# Substitutions in a nanobody modelled against a RelE/ParE family toxin

The target was a type II toxin-antitoxin system RelE/ParE family toxin from Bacteroidota, or possibly one domain of it.

Target sequence: MKFEIVELDEFSGVKASIYSVFIDDANTTLFDQFVQENETLYPDELGSILDRLEIIGHFTGAREHYFKLNEGTLGDGVCALYDSPDKKLRLYSIRYGSTCIVLGGGGNKNVRALQEDEKLKQENYLLRYISKKIT

Starting nanobody, numbered sequentially: QVQLVESGGGLVQAGGSLRLSCAASGSVSSISMRGWYRQAPGKQRELVAAIFNRVGTMYADSVKGRFTISRDNAKNTVYLQMNSLKPGDTAVYYCNLKDFTPDGPLRYWGQGTQVTVSS

Computed backbone of the complex, before any changes:
Amino acid sequence: MKFEIVELDEFSGVKASIYSVFIDDANTTLFDQFVQENETLYPDELGSILDRLEIIGHFTGAREHYFKLNEGTLGDGVCALYDSPDKKLRLYSIRYGSTCIVLGGGGNKNVRALQEDEKLKQENYLLRYISKKIT
Amino acid sequence: QVQLVESGGGLVQAGGSLRLSCAASGSVSSISMRGWYRQAPGKQRELVAAIFNRVGTMYADSVKGRFTISRDNAKNTVYLQMNSLKPGDTAVYYCNLKDFTPDGPLRYWGQGTQVTVSS
């Protein structure tokens, strides 16, 4: 598997640089695919995550309390952003201090059973693989 | 496609006020963000005020308490009220719209409007 890390100019600012990843020959990043997958069914929830990304880049940096690790993700280098207030979506991320994050994919936490489990596991595993290759 | 047109810039003495306007035309998706950036000579473009999808507004520390961003949905227009202007506020001001479409994010910029604050 090949991947390319690219900066997201729409969110990067003086407080943090924000990246995502092209996988193999994909024409869109993992973040773009996350947006595409969720904007029809979860537009308000997606808007909440997008607001947080703008805040991270330009206003606050990647503060620890924006991210959660206790929603079935592992407690190492990969964490998740959530929408507010309903916490229906997960966007997997890697934090490098408060000044840099790499966005993976994600999905809907509220989809029950197999779909939730498999999609979120795949996106988590993929971003963990990428994290190890960066290090 | 979206077009953004800024107006309201000009020359003003320190302590004065200006109100910038940014009219948007065209079709915008349900998920978008509007903001004002500025670029002073020899500096990088910086975000000074933003309207978010869910959380209201935020401001850079350098303008907080002096600048106010607002929206008039009927006119599809965003405003930046700039009070207590300082010479350090001299810059080209750009409005920005980020439109998050199924085919990916699109960013739109106005042409910019010059704000000059003299002593």

All structures and binding effects described here were computed, and none was measured experimentally.

## N53T, R54N and M58A

In the binder's CDR2, N53 hydrogen-bonded to target D51, R54 to target D51 and the D44 backbone, and M58 lay against target I55 and F59. The predicted outcome of N53T, R54N and M58A for target engagement was a large loss. The candidate could not be placed reliably, and the substitutions' individual shares were unresolved.

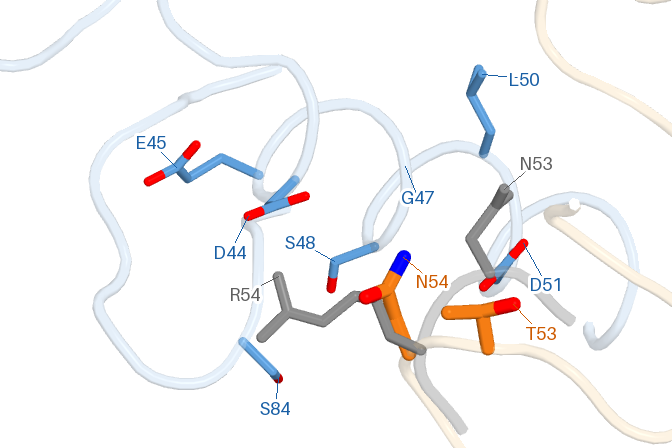
R54N and N53T near target D44, G47, S48 and D51, with old side chains gray, new ones orange and target residues blue. Each close-up shows one of several predicted models, with close polar atoms joined by dashes; the discussion ignores those that don't recur across predictions.

## M58A

M58A was next made alone in the parent, still the starting design, shortening the side chain that covered target I55 and F59. In its presence, predicted binding appeared diminished. The pose was uncertain, but alanine was probably too small to cover this hydrophobic patch.

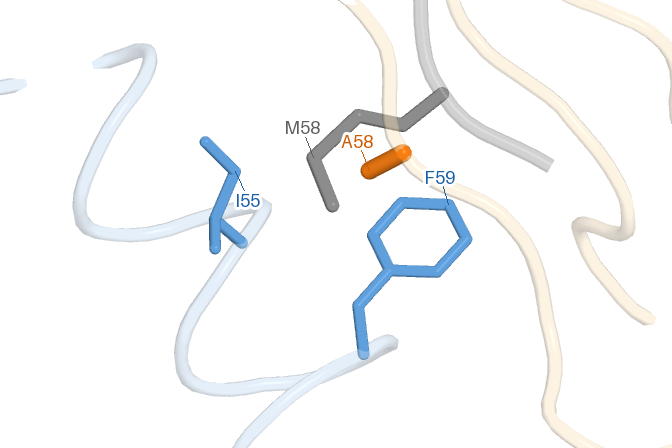
M58A beside target I55 and F59.

## R107D

R107D reversed the charge of a CDR3 residue resting on target E10. The variant's modelled grip was far looser than the parent's. No dependable pose emerged; repulsion between the aspartate and E10 was a plausible cause.

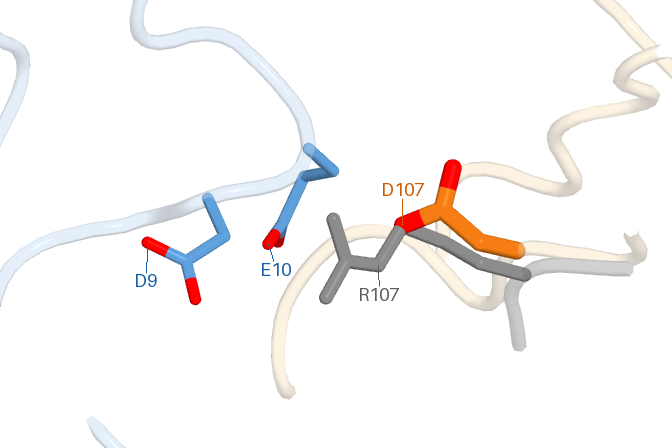
R107D near target D9 and E10, with the variant superimposed on the parent's pose.

## F52K

F52K replaced a CDR2 ring that contacted target D51, E54, I55 and F59. The computed result was a large loss of engagement. Placement was unreliable, but despite the nearby acids, the site seemed to need a nonpolar side chain against I55.

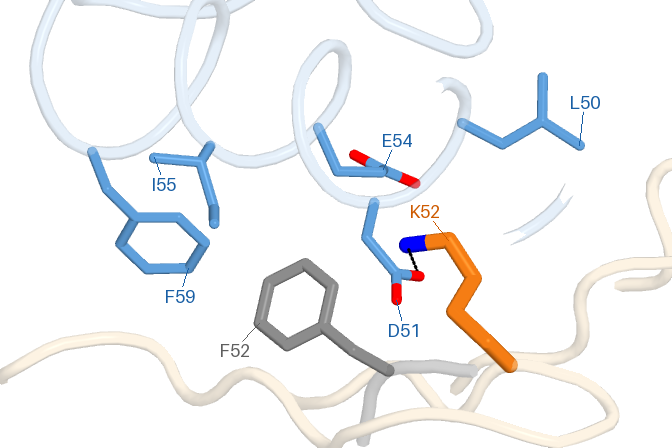
F52K among target D51, E54, I55 and F59.

## F52Q, T101I and P102E

F52Q altered the same ring, while T101I and P102E changed CDR3, where T101 grazed target V35 and E39 and P102 rested on E39. With these substitutions, predicted binding appeared greatly diminished, and the binding mode was undetermined. A polar residue at 52 or an acid near E39 could have contributed.

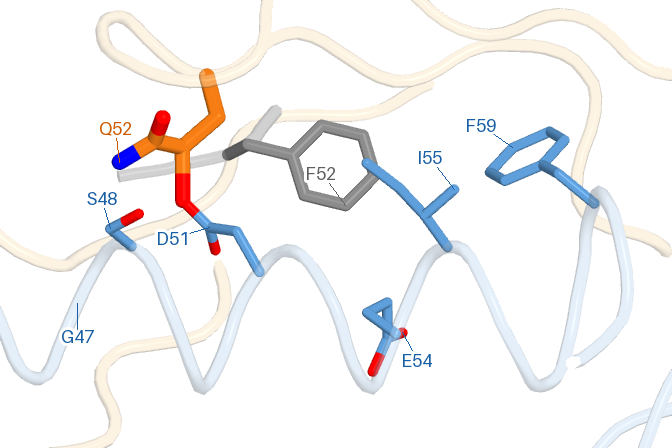
F52Q near target D51, E54, I55 and F59.

## K98H, F100W and R107V

K98H, F100W and R107V all fell in CDR3. K98 formed a salt bridge with target E54 and a hydrogen bond to the E10 backbone, F100 touched target F11 and L50, and R107 touched E10. The variant's predicted hold was much looser, without a trustworthy pose. Removing positive charge beside these glutamates may have mattered, although no substitution was isolated.

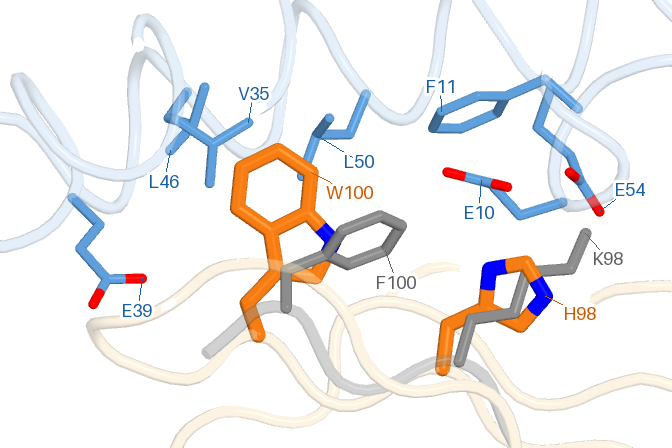
F100W and K98H near target E10, F11, L50 and E54, with the variant overlaid on the parent's pose.

## S30V

S30V changed a CDR1 serine that only brushed target P43. The predicted effect on engagement was a loss. The pose was uncertain, and so marginal a contact did not explain the result.

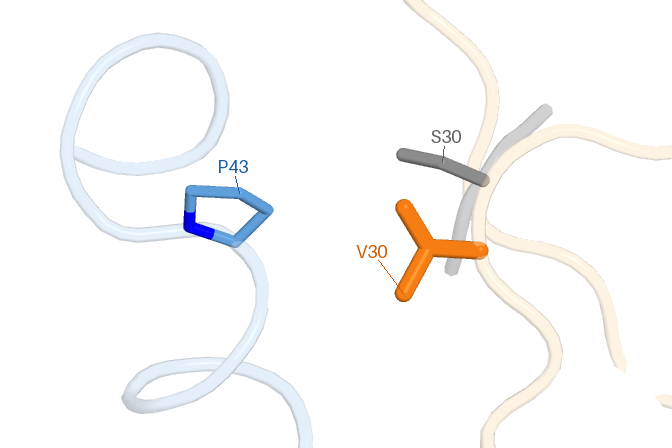
S30V beside target P43.

## K98Y

K98Y alone replaced the CDR3 lysine linking target E54 and the E10 backbone. With tyrosine present, modelled binding appeared sharply reduced. No reliable arrangement was found, but this result and the earlier histidine variant were consistent with a need for positive charge here.

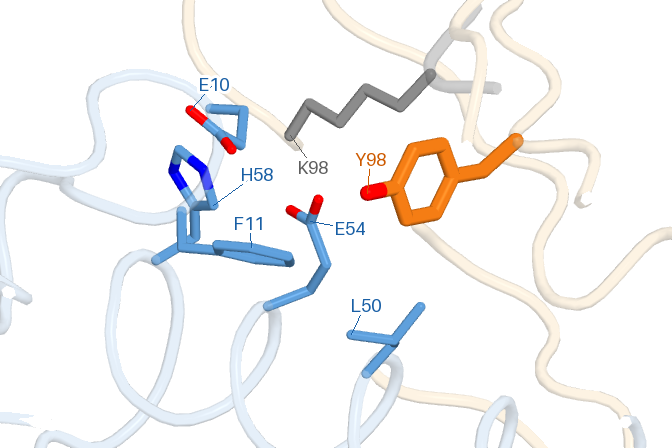
K98Y near target E10, F11, L50, E54 and H58.

## S30Y, Y59G and R107K

S30Y and Y59G changed binder residues that skimmed target P43 and F59, respectively, while R107K retained the charge beside target E10. The computed grip was looser than before. With placement in doubt, the cause could not be assigned, and the starting design remained the parent.

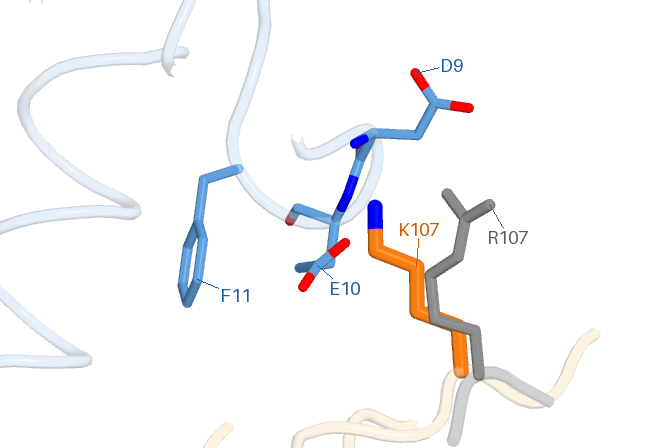
R107K near target D9, E10 and F11, with the variant laid onto the parent's pose.

## D103S

D103S removed a CDR3 acid that had no persistent target contact. The predicted outcome for engagement was an improvement, and the candidate became the parent.

S103 only grazed target E39, but the pose shifted. Binder D61 and R107 gained salt bridges to target K15 and E54, respectively, and binder V55 reached target I55, while binder I31 left target E39, P43 and L46. Shedding negative charge near an acidic surface may have favored this arrangement.

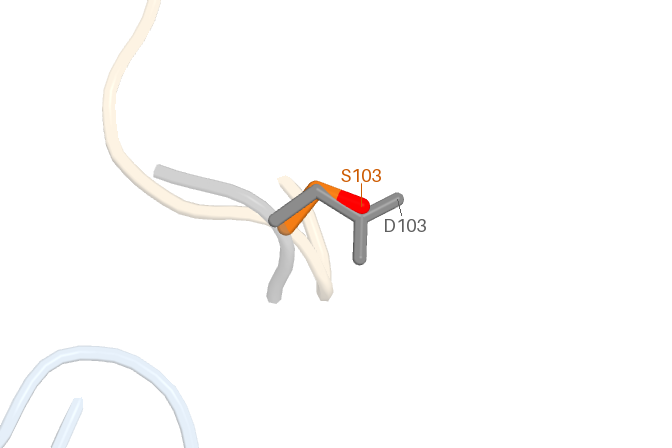
D103S, with the earlier binder laid onto the new pose and no target residue close enough to draw.

## F100L

F100L reduced the size of a CDR3 side chain that now lay against target G47 and L50. In its presence, predicted binding appeared enhanced, and it was carried forward with D103S. Leucine kept the G47 contact but not the one with L50. The smaller side chain may have fitted the helix more easily, although the contacts alone did not explain the gain.

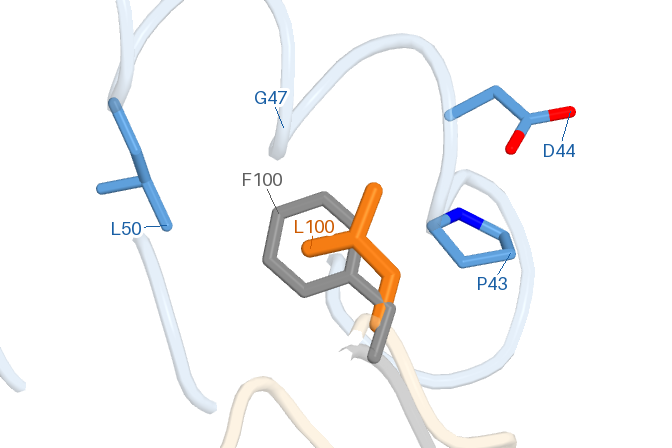
F100L near target P43, D44, G47 and L50.

## F52L, P105V and R107H

F52L replaced the CDR2 ring on target D51, E54, I55 and F59. It was combined in CDR3 with P105V, where proline touched target V35 and L50, and R107H, where arginine formed salt bridges with target E10 and E54. The variant's predicted grip was tighter, and all three substitutions were kept.

L52 gave up only F59, V105 retained the proline's partners, and H107 touched E10 without salt bridges. As the pose shifted, binder I31 regained target P43 and binder M33 met target L50 and E54, while binder D61 left target K15 and binder L100 left target G47. Better overall packing may have outweighed the lost ion pairs, but no single substitution could be credited.

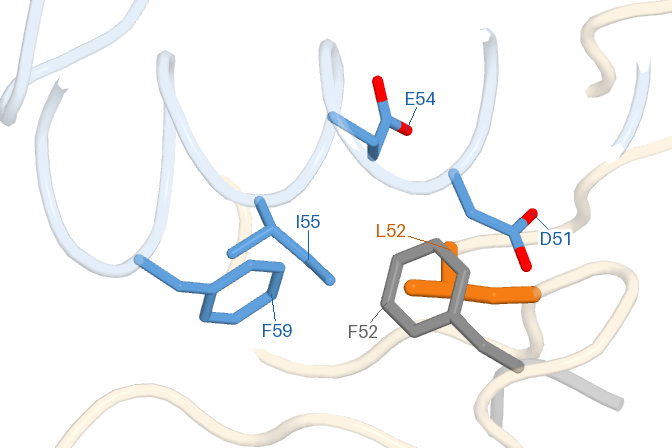
F52L among target D51, E54, I55 and F59.

## R54L

R54L replaced the CDR2 arginine that touched target S48 and hydrogen-bonded to the target D44 backbone and, through its own backbone, to D51. The predicted outcome was essentially no change, and the parent was retained. Leucine lost the D44 bond but kept the other interactions, suggesting that the arginine's charged tip contributed little.

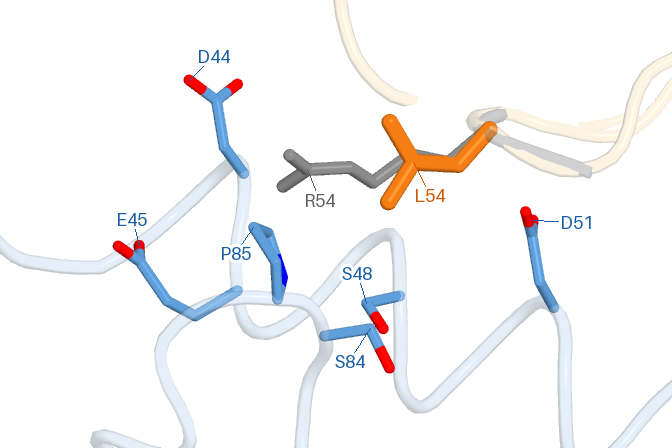
R54L near target D44, S48 and D51.

## I31V, L52F and V105P

I31V shortened the CDR1 residue on target P43. L52F and V105P restored the starting residues where leucine touched target D51, E54 and I55 and valine touched target V35 and L50. With this combination, computed binding appeared greatly diminished.

V31 had no steady contact, although F52 recovered target F59 and P105 kept the valine's partners. Binder M33 lost target L50 and E54, and binder Y37 lost its hydrogen bond to target H58. New polar links from binder D61 to target K15 and from the binder G104 backbone to target E39 apparently did not compensate.

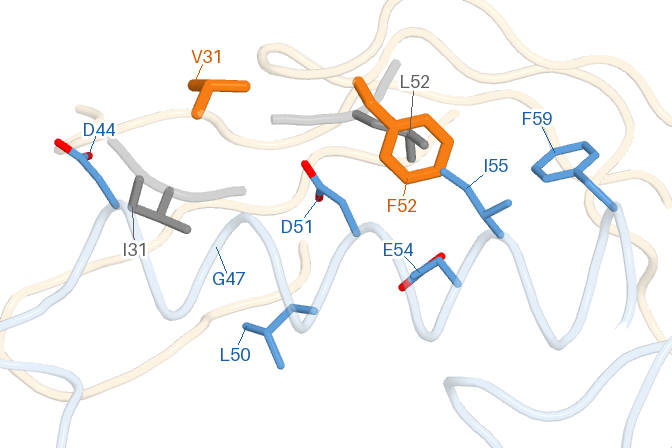
L52F and I31V near target G47, L50, D51, E54, I55 and F59.

## I31L, N53E and Y59V

I31L altered the binder's contact with target P43, and Y59V its glancing contact with target F59. N53E replaced an asparagine hydrogen-bonded to target D51 and the G47 backbone. The modelled grip was far looser than the parent's.

L31 and V59 behaved like their predecessors, but E53 scarcely reached D51, to which binder V55 also lost its backbone hydrogen bond. Binder D61 regained target K15. An acid facing D51 was the likeliest cause, although N53E was not tested alone.

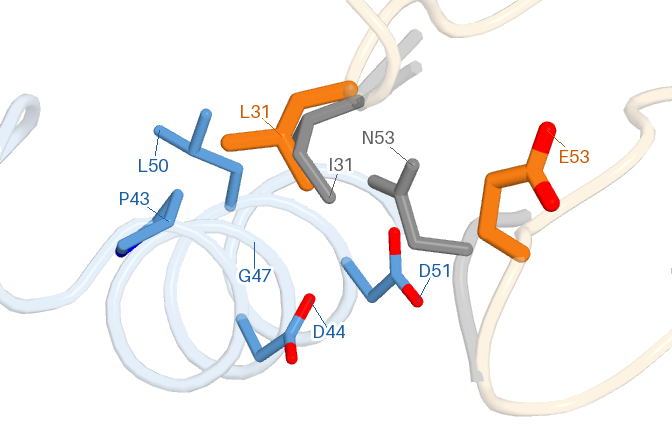
I31L and N53E near target P43, G47 and D51.

## Final design and target preferences

The best design carried F52L, F100L, D103S, P105V and R107H. It had a confidently modelled interface and was predicted to bind far better than the starting nanobody.

Final sequence: QVQLVESGGGLVQAGGSLRLSCAASGSVSSISMRGWYRQAPGKQRELVAAILNRVGTMYADSVKGRFTISRDNAKNTVYLQMNSLKPGDTAVYYCNLKDLTPSGVLHYWGQGTQVTVSS

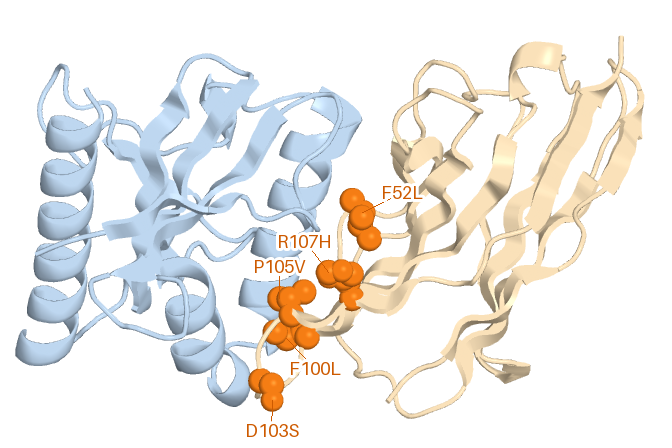
The final complex, with the target pale blue, the binder pale orange and substituted side chains as orange spheres.

The predictions favored a binder that meets the target's acidic helical surface with a few well-placed polar groups. Binder K98 paired with target E54 and the E10 backbone, while N53 and the backbones of binder residues 54 and 55 engaged target D51. The side chain at binder position 54 tolerated leucine.

Around these, the predictions favored nonpolar side chains: binder L52 and M58 on target I55, V105 on target V35 and L50, and L100 on target E39, P43 and L46. Binder I31 and M33 and framework Y37 and L47 extended the interface from target P43 to H58 and F59.

The predictions disfavored acids at binder positions 103 and 107, and probably 53, as well as lysine at 52, alanine at 58, valine at 30 and replacement of K98.